# Minibinder mutations against an actinomycete squalene cyclase C-terminal domain-containing protein

The target is a squalene cyclase C-terminal domain-containing protein from Actinomycetes.

Target sequence: MSVNAHVLEAFGHWLGSAARDAERYRAAAVRLSGWLVAQQQPDGSWTDRWHASPFYATACCVQALSRFGYGDEAEAAIGRAVEWVLANRRPDGSWGWWRTTDEETAYAMRILLTITSGRSEEAIAGGYRHLSEAIRAGSVVGSGDPPMWHDKDLYSPLAIVHAAVLAALHQAQRLFS

Starting binder: MTLKDAQIWAARKSASPRSFREFLEFFERERRRRGVVSDDENDAIFDIFREFMHRHFGDDFIL

Modelled complex:
């Protein structure tokens, strides 16, 4: 899922920056958008073989479709993903497929930031509070959940997790200003 | 480590949106460097991109 979502984002950027784009890139972007929608799970999530968490895969697909998706089906798919995120919110306002993680909380907030509603705003505020408290407490962001990356090699998820958390906080802060 | 080495390493990991974005940005820079202005040149670049993606991602890439 994530590979084709990133290709849709790249083609959307390339099409937007070109005065005379080849029709072939646009046809490919339309195909990618339709394929991503067709791969959505019945519950509104996406899965990926490269990352264990459905929050990662769903965030990738929603980001690509929200910016560069085609037709009402792309908008409907985003709506189903938002409902899936709201349905999987933990009682403490965080997210995590197996247990609370800062990484998955950040991905969930980014999905919710695509469609602003009363329920989404309340949920985003809960995630914002959770991540802000973890930072204030001096906790190592992402320390609770390294196994989601499916590889034997040494890999530092902290740099990726830190970037995702900071991006989510920054975007959410604009909502509350 | 060179940019090409980093992209091959990141593609082998296949674990991160950042790694895929860096890879796609590299390809966009190569596209611009060629100075493509015609439909035929855009088609040729598209074929290079398809071949490269199939080589690195196989069946995960649908185009």
């Amino acid at each position: 899922m994530s590979v084709n979502a990133h290709v849709l984002e790249a083609f959307g950027h390339w099409l937007g920056s070109a005065a005379r784009d080849a029709e072939r890139y646009r046809a490919a972007a339309v195909r990618l958008s339709g394929w991503l929608v067709a791969q959505q799970q019945p519950d509104g999530s996406w899965t990926d073989r490269w990352h264990a968490s459905p929050f990662y895969a769903t965030a990738c697909c929603v980001q690509a479709l929200s910016r560069f998706g085609y037709g009402d089906e792309a908008e409907a798919a985003i709506g189903r993903a938002v409902e899936w995120v709201l349905a999987n919110r933990r009682p403490d306002g965080s997210w995590g497929w197996w247990r609370t993680t800062d990484e998955e909380t950040a991905y969930a907030m980014r999905i919710l930031l695509t469609i602003t509603s009363g329920r989404s705003e309340e949920a985003i505020a809960g995630g914002y509070r959770h991540l802000s408290e973890a930072i204030r407490a001096g906790s190592v962001v992402g320390s609770g959940d390294p196994p989601m990356w499916h590889d034997k090699d040494l890999y530092s998820p902290l740099a990726i997790v830190h970037a995702a958390v900071l991006a989510a906080l920054h975007q959410a802060q604009r909502l509350f200003s | 480590m060179t940019l090409k080495d980093a992209q091959i390493w990141a593609a082998r990991k296949s674990a991160s949106p950042r790694s895929f974005r860096e890879f796609l940005e590299f390809f966009e820079r190569e596209r611009r460097r060629r100075g493509v202005v015609s439909d035929d040149e855009n088609d040729a670049i598209f074929d290079i991109f398809r071949e490269f993606m199939h080589r690195h991602f196989g069946d995960d890439f649908i185009l």

All structures and effects on binding described here are computed predictions, not measurements.

## Round 1: E25R

E25R leaves computed binding about level. The pose shifts, but neither glutamate nor arginine at this site in the binder's second helix keeps a target contact, which may explain why reversing the charge matters little. The starting design remains the parent sequence.

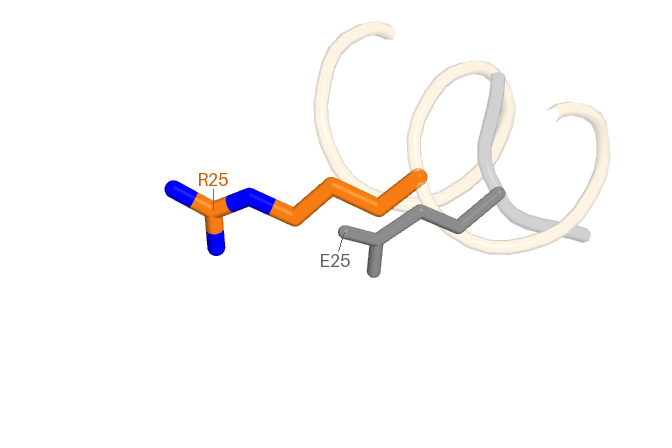
E25R, with no target residue near enough to draw; close-ups show old side chains in gray, new ones in orange and target residues in blue. Only one of the repeated predictions is pictured each time, with dashes for its possible hydrogen bonds; the discussion ignores those that don't recur across predictions.

## Round 2: P17M

P17M makes no clear difference to the prediction. In the binder's second helix, Pro17 grazes target His6 and Tyr56, while methionine lies against target Trp50 in a shifted pose. Methionine suits an aromatic neighbor, but the contact brings no net gain and is not kept.

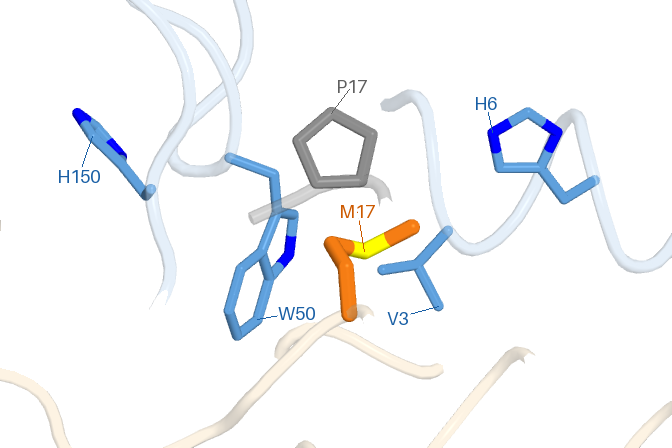
P17M near target Val3, His6, Trp50 and His150, with the old binder overlaid on the new pose.

## Round 3: D39E

D39E is computed to be neutral and is set aside. Binder loop residue Asp39 has no lasting contact, whereas the longer glutamate reaches target Asp21. Repulsion between the two acids may cancel any benefit from touching.

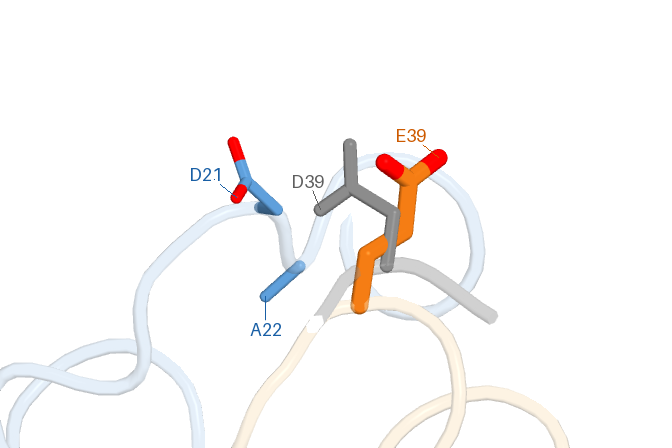
D39E beside target Asp21 and Ala22.

## Round 4: S14R/F46T/L63F

S14R/F46T/L63F is a poorer predicted binder and has no reliable pose. Binder Ser14 has no regular partner, but Phe46, in the third helix, rests on target Phe11, Arg24, Tyr25 and Ala28. The terminal Leu63 nestles among target Phe11, Ala28, Arg31 and Leu32. Threonine may underfill one site and phenylalanine crowd the other, though the effects cannot be separated.

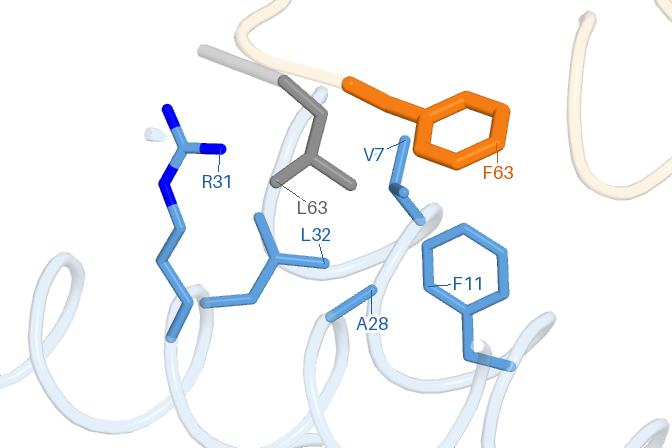
L63F among target Val7, Phe11, Ala28, Arg31 and Leu32.

## Round 5: D43Y/I62L/L63F

With D43Y/I62L/L63F, computed binding goes down and the placement becomes uncertain. In the parent sequence, Asp43 has a backbone hydrogen bond with target Arg24, and Ile62 fits against target Asn4, Leu32 and Trp35. The binder's tail stays hydrophobic, so its shape may matter, but the tyrosine could also be responsible.

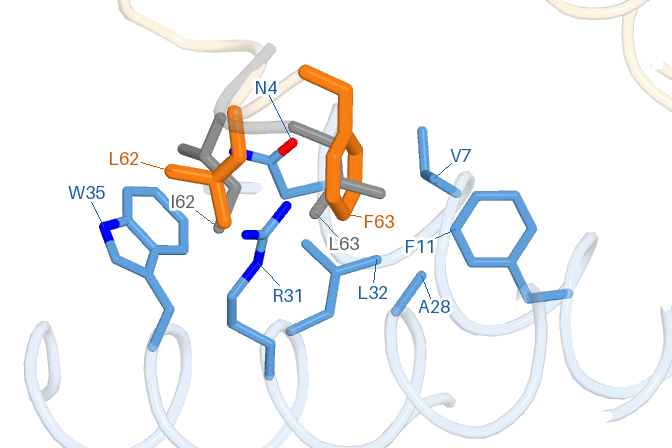
I62L and L63F near target Asn4, Phe11, Arg31, Leu32 and Trp35.

## Round 6: F20S/R21T/D60F

F20S/R21T/D60F comes out behind in the prediction, without a dependable pose. In the binder's second helix, Phe20 covers target Val3 and His6, and Arg21 only brushes target Gln63. In its tail, Asp60 forms a salt bridge with target Arg49 and a hydrogen bond with Trp50. Losing the ring at 20 or the carboxylate at 60 could account for the decline.

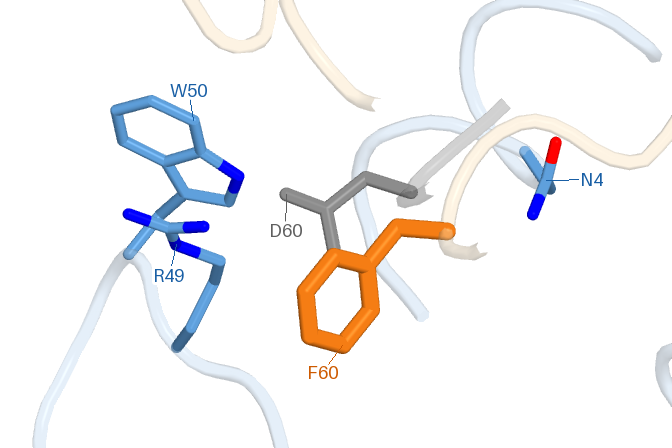
D60F beside target Asn4, Arg49 and Trp50.

## Round 7: F46P/F49I/F57L

F46P/F49I/F57L is computed to be unfavorable, and its pose is unresolved. It strips the binder's third helix of Phe46, of Phe49, which meets target Val7 and Phe11, and of Phe57, which meets target Val3. Smaller side chains probably cover this nonpolar surface less well, and proline may also distort the helix.

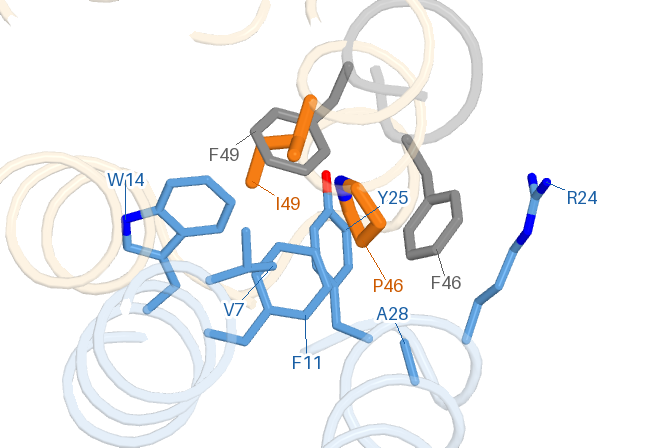
F46P and F49I overlaid on the earlier pose, near target Val7, Phe11, Trp14, Arg24 and Tyr25.

## Round 8: E28Q/D60L/L63A

Computed binding falls with E28Q/D60L/L63A, and no trustworthy pose emerges. Binder Glu28 leans on target Trp14, which the similarly sized glutamine might also do. The tail changes look more costly, since leucine cannot pair with target Arg49 and alanine offers little to the hollow by target Phe11 and Leu32.

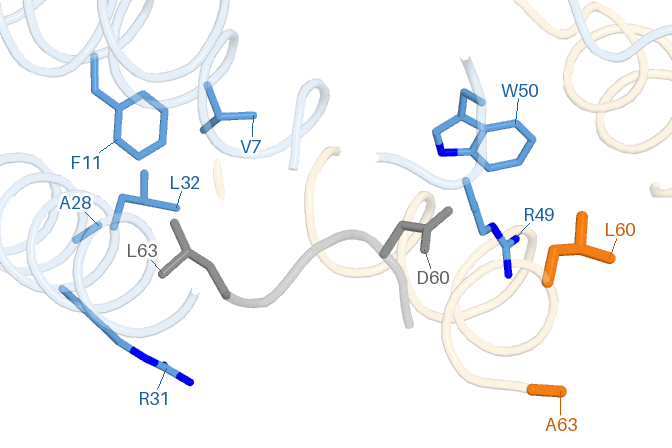
D60L and L63A overlaid on the earlier pose, near target Phe11, Leu32, Arg49 and Trp50.

## Round 9: D43Y/D47S/F49H

D43Y/D47S/F49H gives a poorer predicted binder whose position is unclear. It removes the acids facing target Arg24, including binder Asp47, its salt-bridge partner. It also puts a polar ring where Phe49 meets target Val7 and Phe11. Either mismatch could contribute.

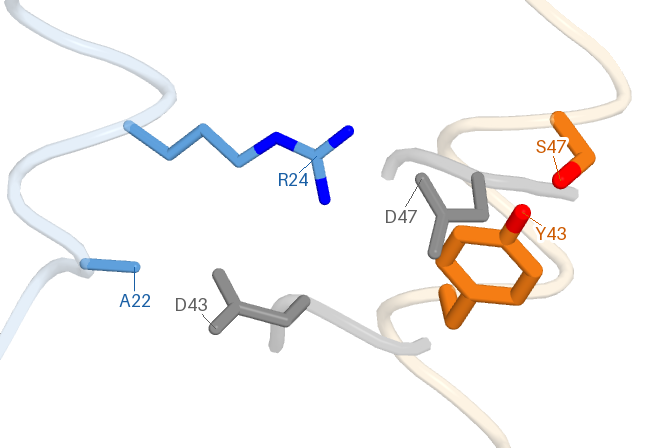
D43Y and D47S overlaid on the earlier pose, near target Ala22 and Arg24.

## Round 10: A15S/F46V/M53I

The prediction puts A15S/F46V/M53I behind the parent sequence, with no settled pose. Binder Ala15 only skims target Trp50, and Met53 skims target Val3 and Val7. Phe46 is far more engaged, making it the likeliest source of the loss, although it is never mutated alone.

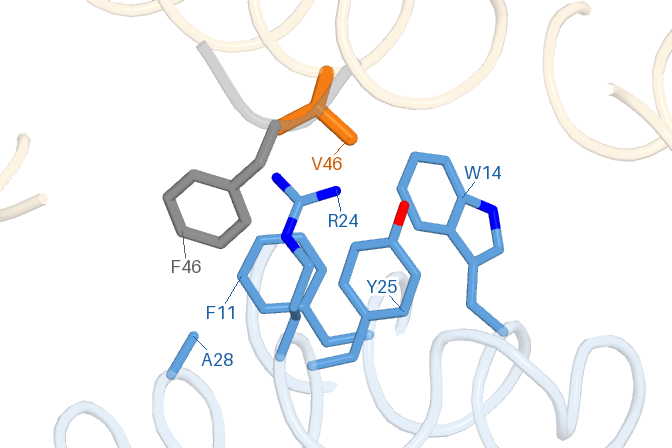
F46V among target Phe11, Trp14, Arg24, Tyr25 and Ala28.

## Round 11: A15G/R18E/S19E

A15G/R18E/S19E lowers computed binding and leaves the pose in doubt. Binder Ala15 has just its light touch on target Trp50, while Arg18 and Ser19 have no stable partners, so the contacts do not explain the result. A looser loop or the added negative charge might be involved.

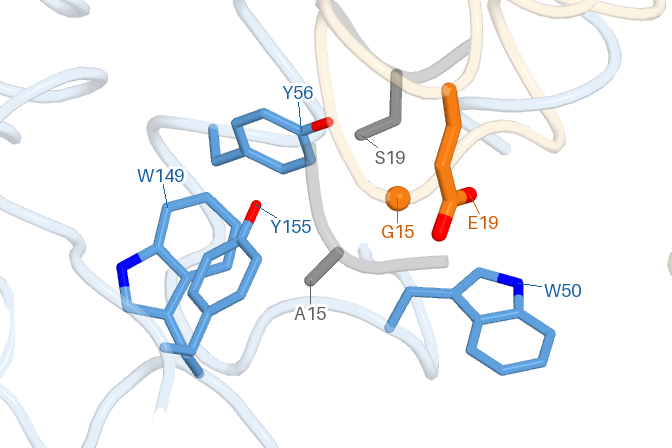
A15G and S19E overlaid on the earlier pose, near target Trp50, Tyr56, Trp149 and Tyr155.

## Round 12: F57M

F57M is about even in the prediction. Methionine keeps the third helix's contact with target Val3 and also reaches target Trp50, suggesting that a flexible hydrophobic chain can replace this ring. The starting design is still the parent sequence.

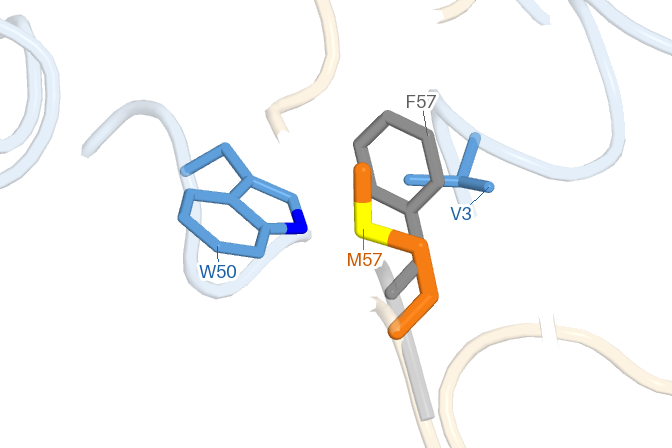
F57M against target Val3 and Trp50.

## Round 13: M1P/Q7M/D40L

M1P/Q7M/D40L is a far better predicted binder and becomes the parent sequence. None of the replaced residues has a persistent target contact. Now binder Pro1 touches target Ser17 and Met7 lies against target Phe11, while Leu40 stays unengaged in its loop.

The pose shifts, bringing binder Leu3 onto target Phe11, Trp14 and Tyr25. In the second helix, Phe20 leaves target Val3 and His6, and Leu24 leaves His6. The gain plausibly comes from the first helix covering the target's aromatic patch, where methionine is a better match than polar glutamine, but no single mutation can be credited.

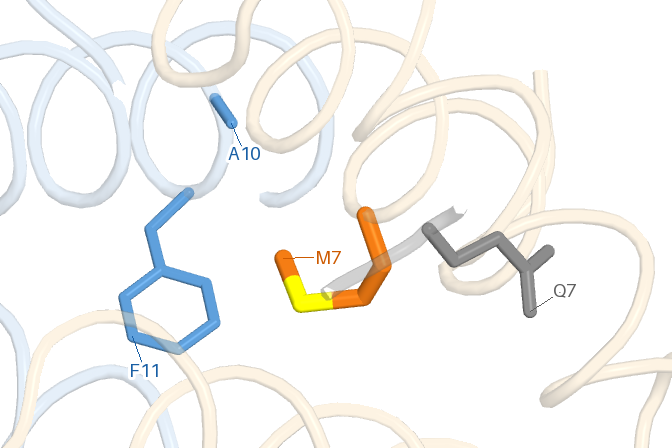
Q7M near target Ala10 and Phe11, with the old binder overlaid on the new pose.

## Round 14: L3A

L3A leaves computed binding essentially unchanged and is not carried forward. Alanine still touches target Trp14 and Tyr25 but loses Phe11. Binder Met7 moves from target Phe11 to Tyr25, and Ala6 gains target Trp14. In the third helix, Asn42 and Asp43 give up contacts with target Tyr25, while Asn42 bonds to the backbone of target Arg20. These adjustments may offset the smaller side chain.

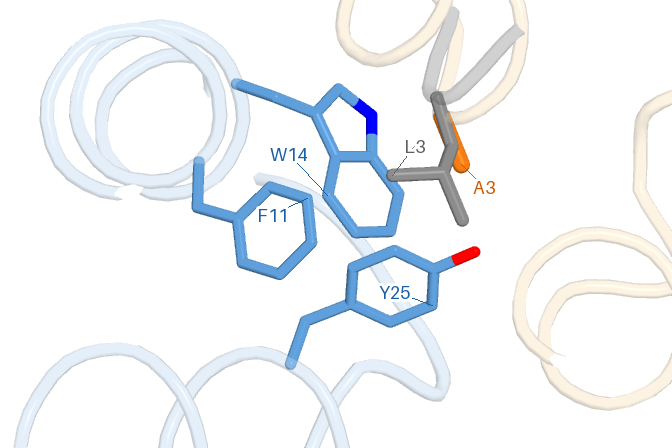
L3A beside target Phe11, Trp14 and Tyr25.

## Round 15: I62T

With I62T, computed binding goes down sharply and no reliable pose remains. Binder Ile62 sits against target Asn4, Leu32 and Trp35, with backbone hydrogen bonds to Asn4 and Arg31. Threonine has the same branching but is smaller and polar, so this lone mutation suggests that the site needs hydrophobic bulk.

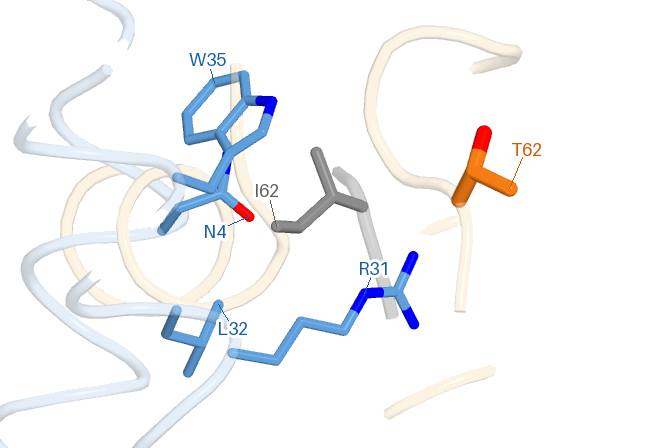
I62T overlaid on the earlier pose, among target Asn4, Arg31, Leu32 and Trp35.

## Round 16: M7E/S16R/F49V

M7E/S16R/F49V comes out far behind in the prediction, with an uncertain pose. Glutamate puts a charge where binder Met7 meets target Phe11, and valine shortens the side chain facing target Val7. In the parent sequence, loop residue Ser16 hydrogen-bonds to target Asp151 and tucks against Tyr155. Arginine may be too large there despite its complementary charge. Any of these could contribute.

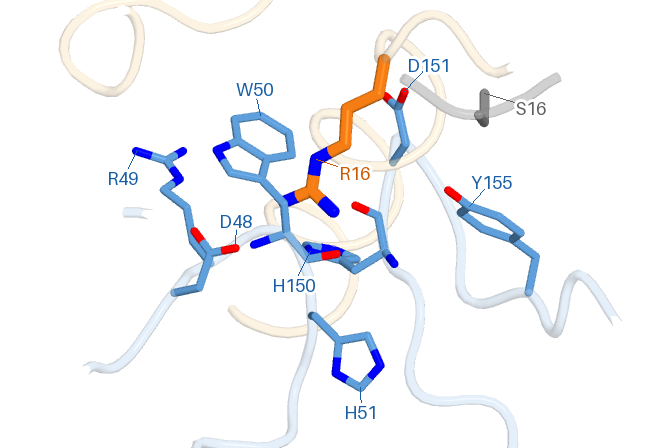
S16R overlaid on the earlier pose, near target Trp50, His150, Asp151 and Tyr155.

## Round 17: I45N

I45N is computed to be favorable and is kept. Neither residue at this third-helix position holds a target contact, so the effect is presumably indirect. Binder Ser14 gains target Val3, and Asn42 trades a backbone hydrogen bond with target Tyr25 for one with Arg20. Binder Arg18 also approaches the like-charged target Lys152. These changes do not clearly explain the gain.

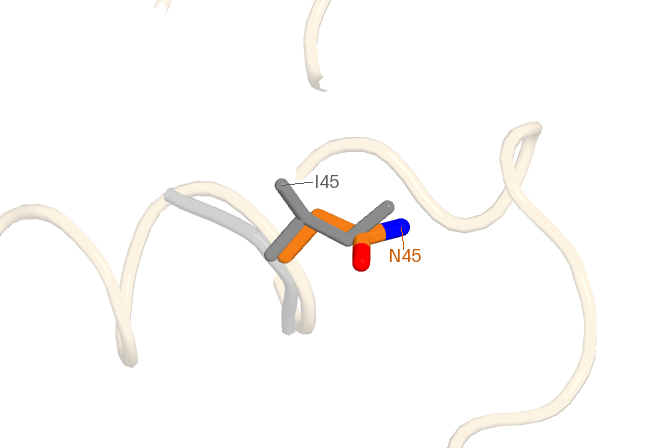
I45N, with no target residue near enough to draw.

## The final design

The best design carries M1P/Q7M/D40L/I45N. It is a far better predicted binder than the start, and its interface is modelled with confidence.

Final binder: PTLKDAMIWAARKSASPRSFREFLEFFERERRRRGVVSDLENDANFDIFREFMHRHFGDDFIL

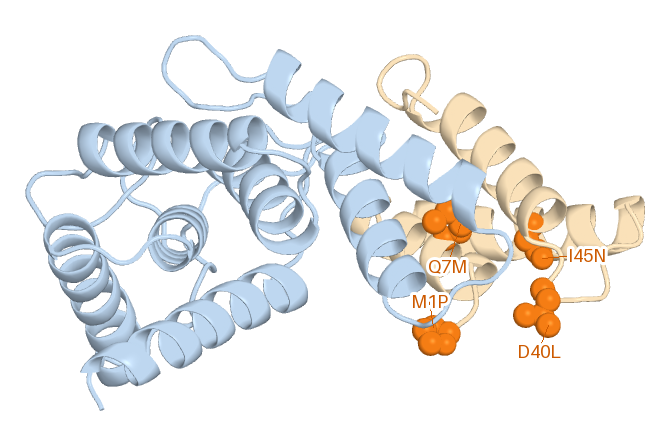
The final complex, with the target in pale blue, the binder in pale orange and the mutated side chains as orange spheres.

## What the target wants

The predictions favor hydrophobic cover over target Val3, Val7, Phe11, Trp14 and Tyr25. Binder Leu3 and Met7 supply it from the first helix, and Phe46, Phe49 and Phe57 from the third. Alanine is tolerated at 3 and, in the starting design, methionine at 57. The binder's Phe61, Ile62 and Leu63 extend this cover to target Leu32 and Trp35, with isoleucine at 62 the best-supported individual preference.

Around that core, the modelled interface pairs binder Asp43 and Asp47 with target Arg24, Asp60 with Arg49, and Glu22 with Lys152. Binder Ser16, Ser19 and His56 hydrogen-bond to target Asp151. Away from the interface, asparagine is favored over isoleucine at binder position 45.

The predictions argue against a small polar residue at binder position 62. More tentatively, because these changes come only in combinations, they also disfavor replacing Phe46 or Phe49, resizing Leu63, removing the acids at 43, 47 and 60, or placing a charge at 7 or a bulky residue at 16.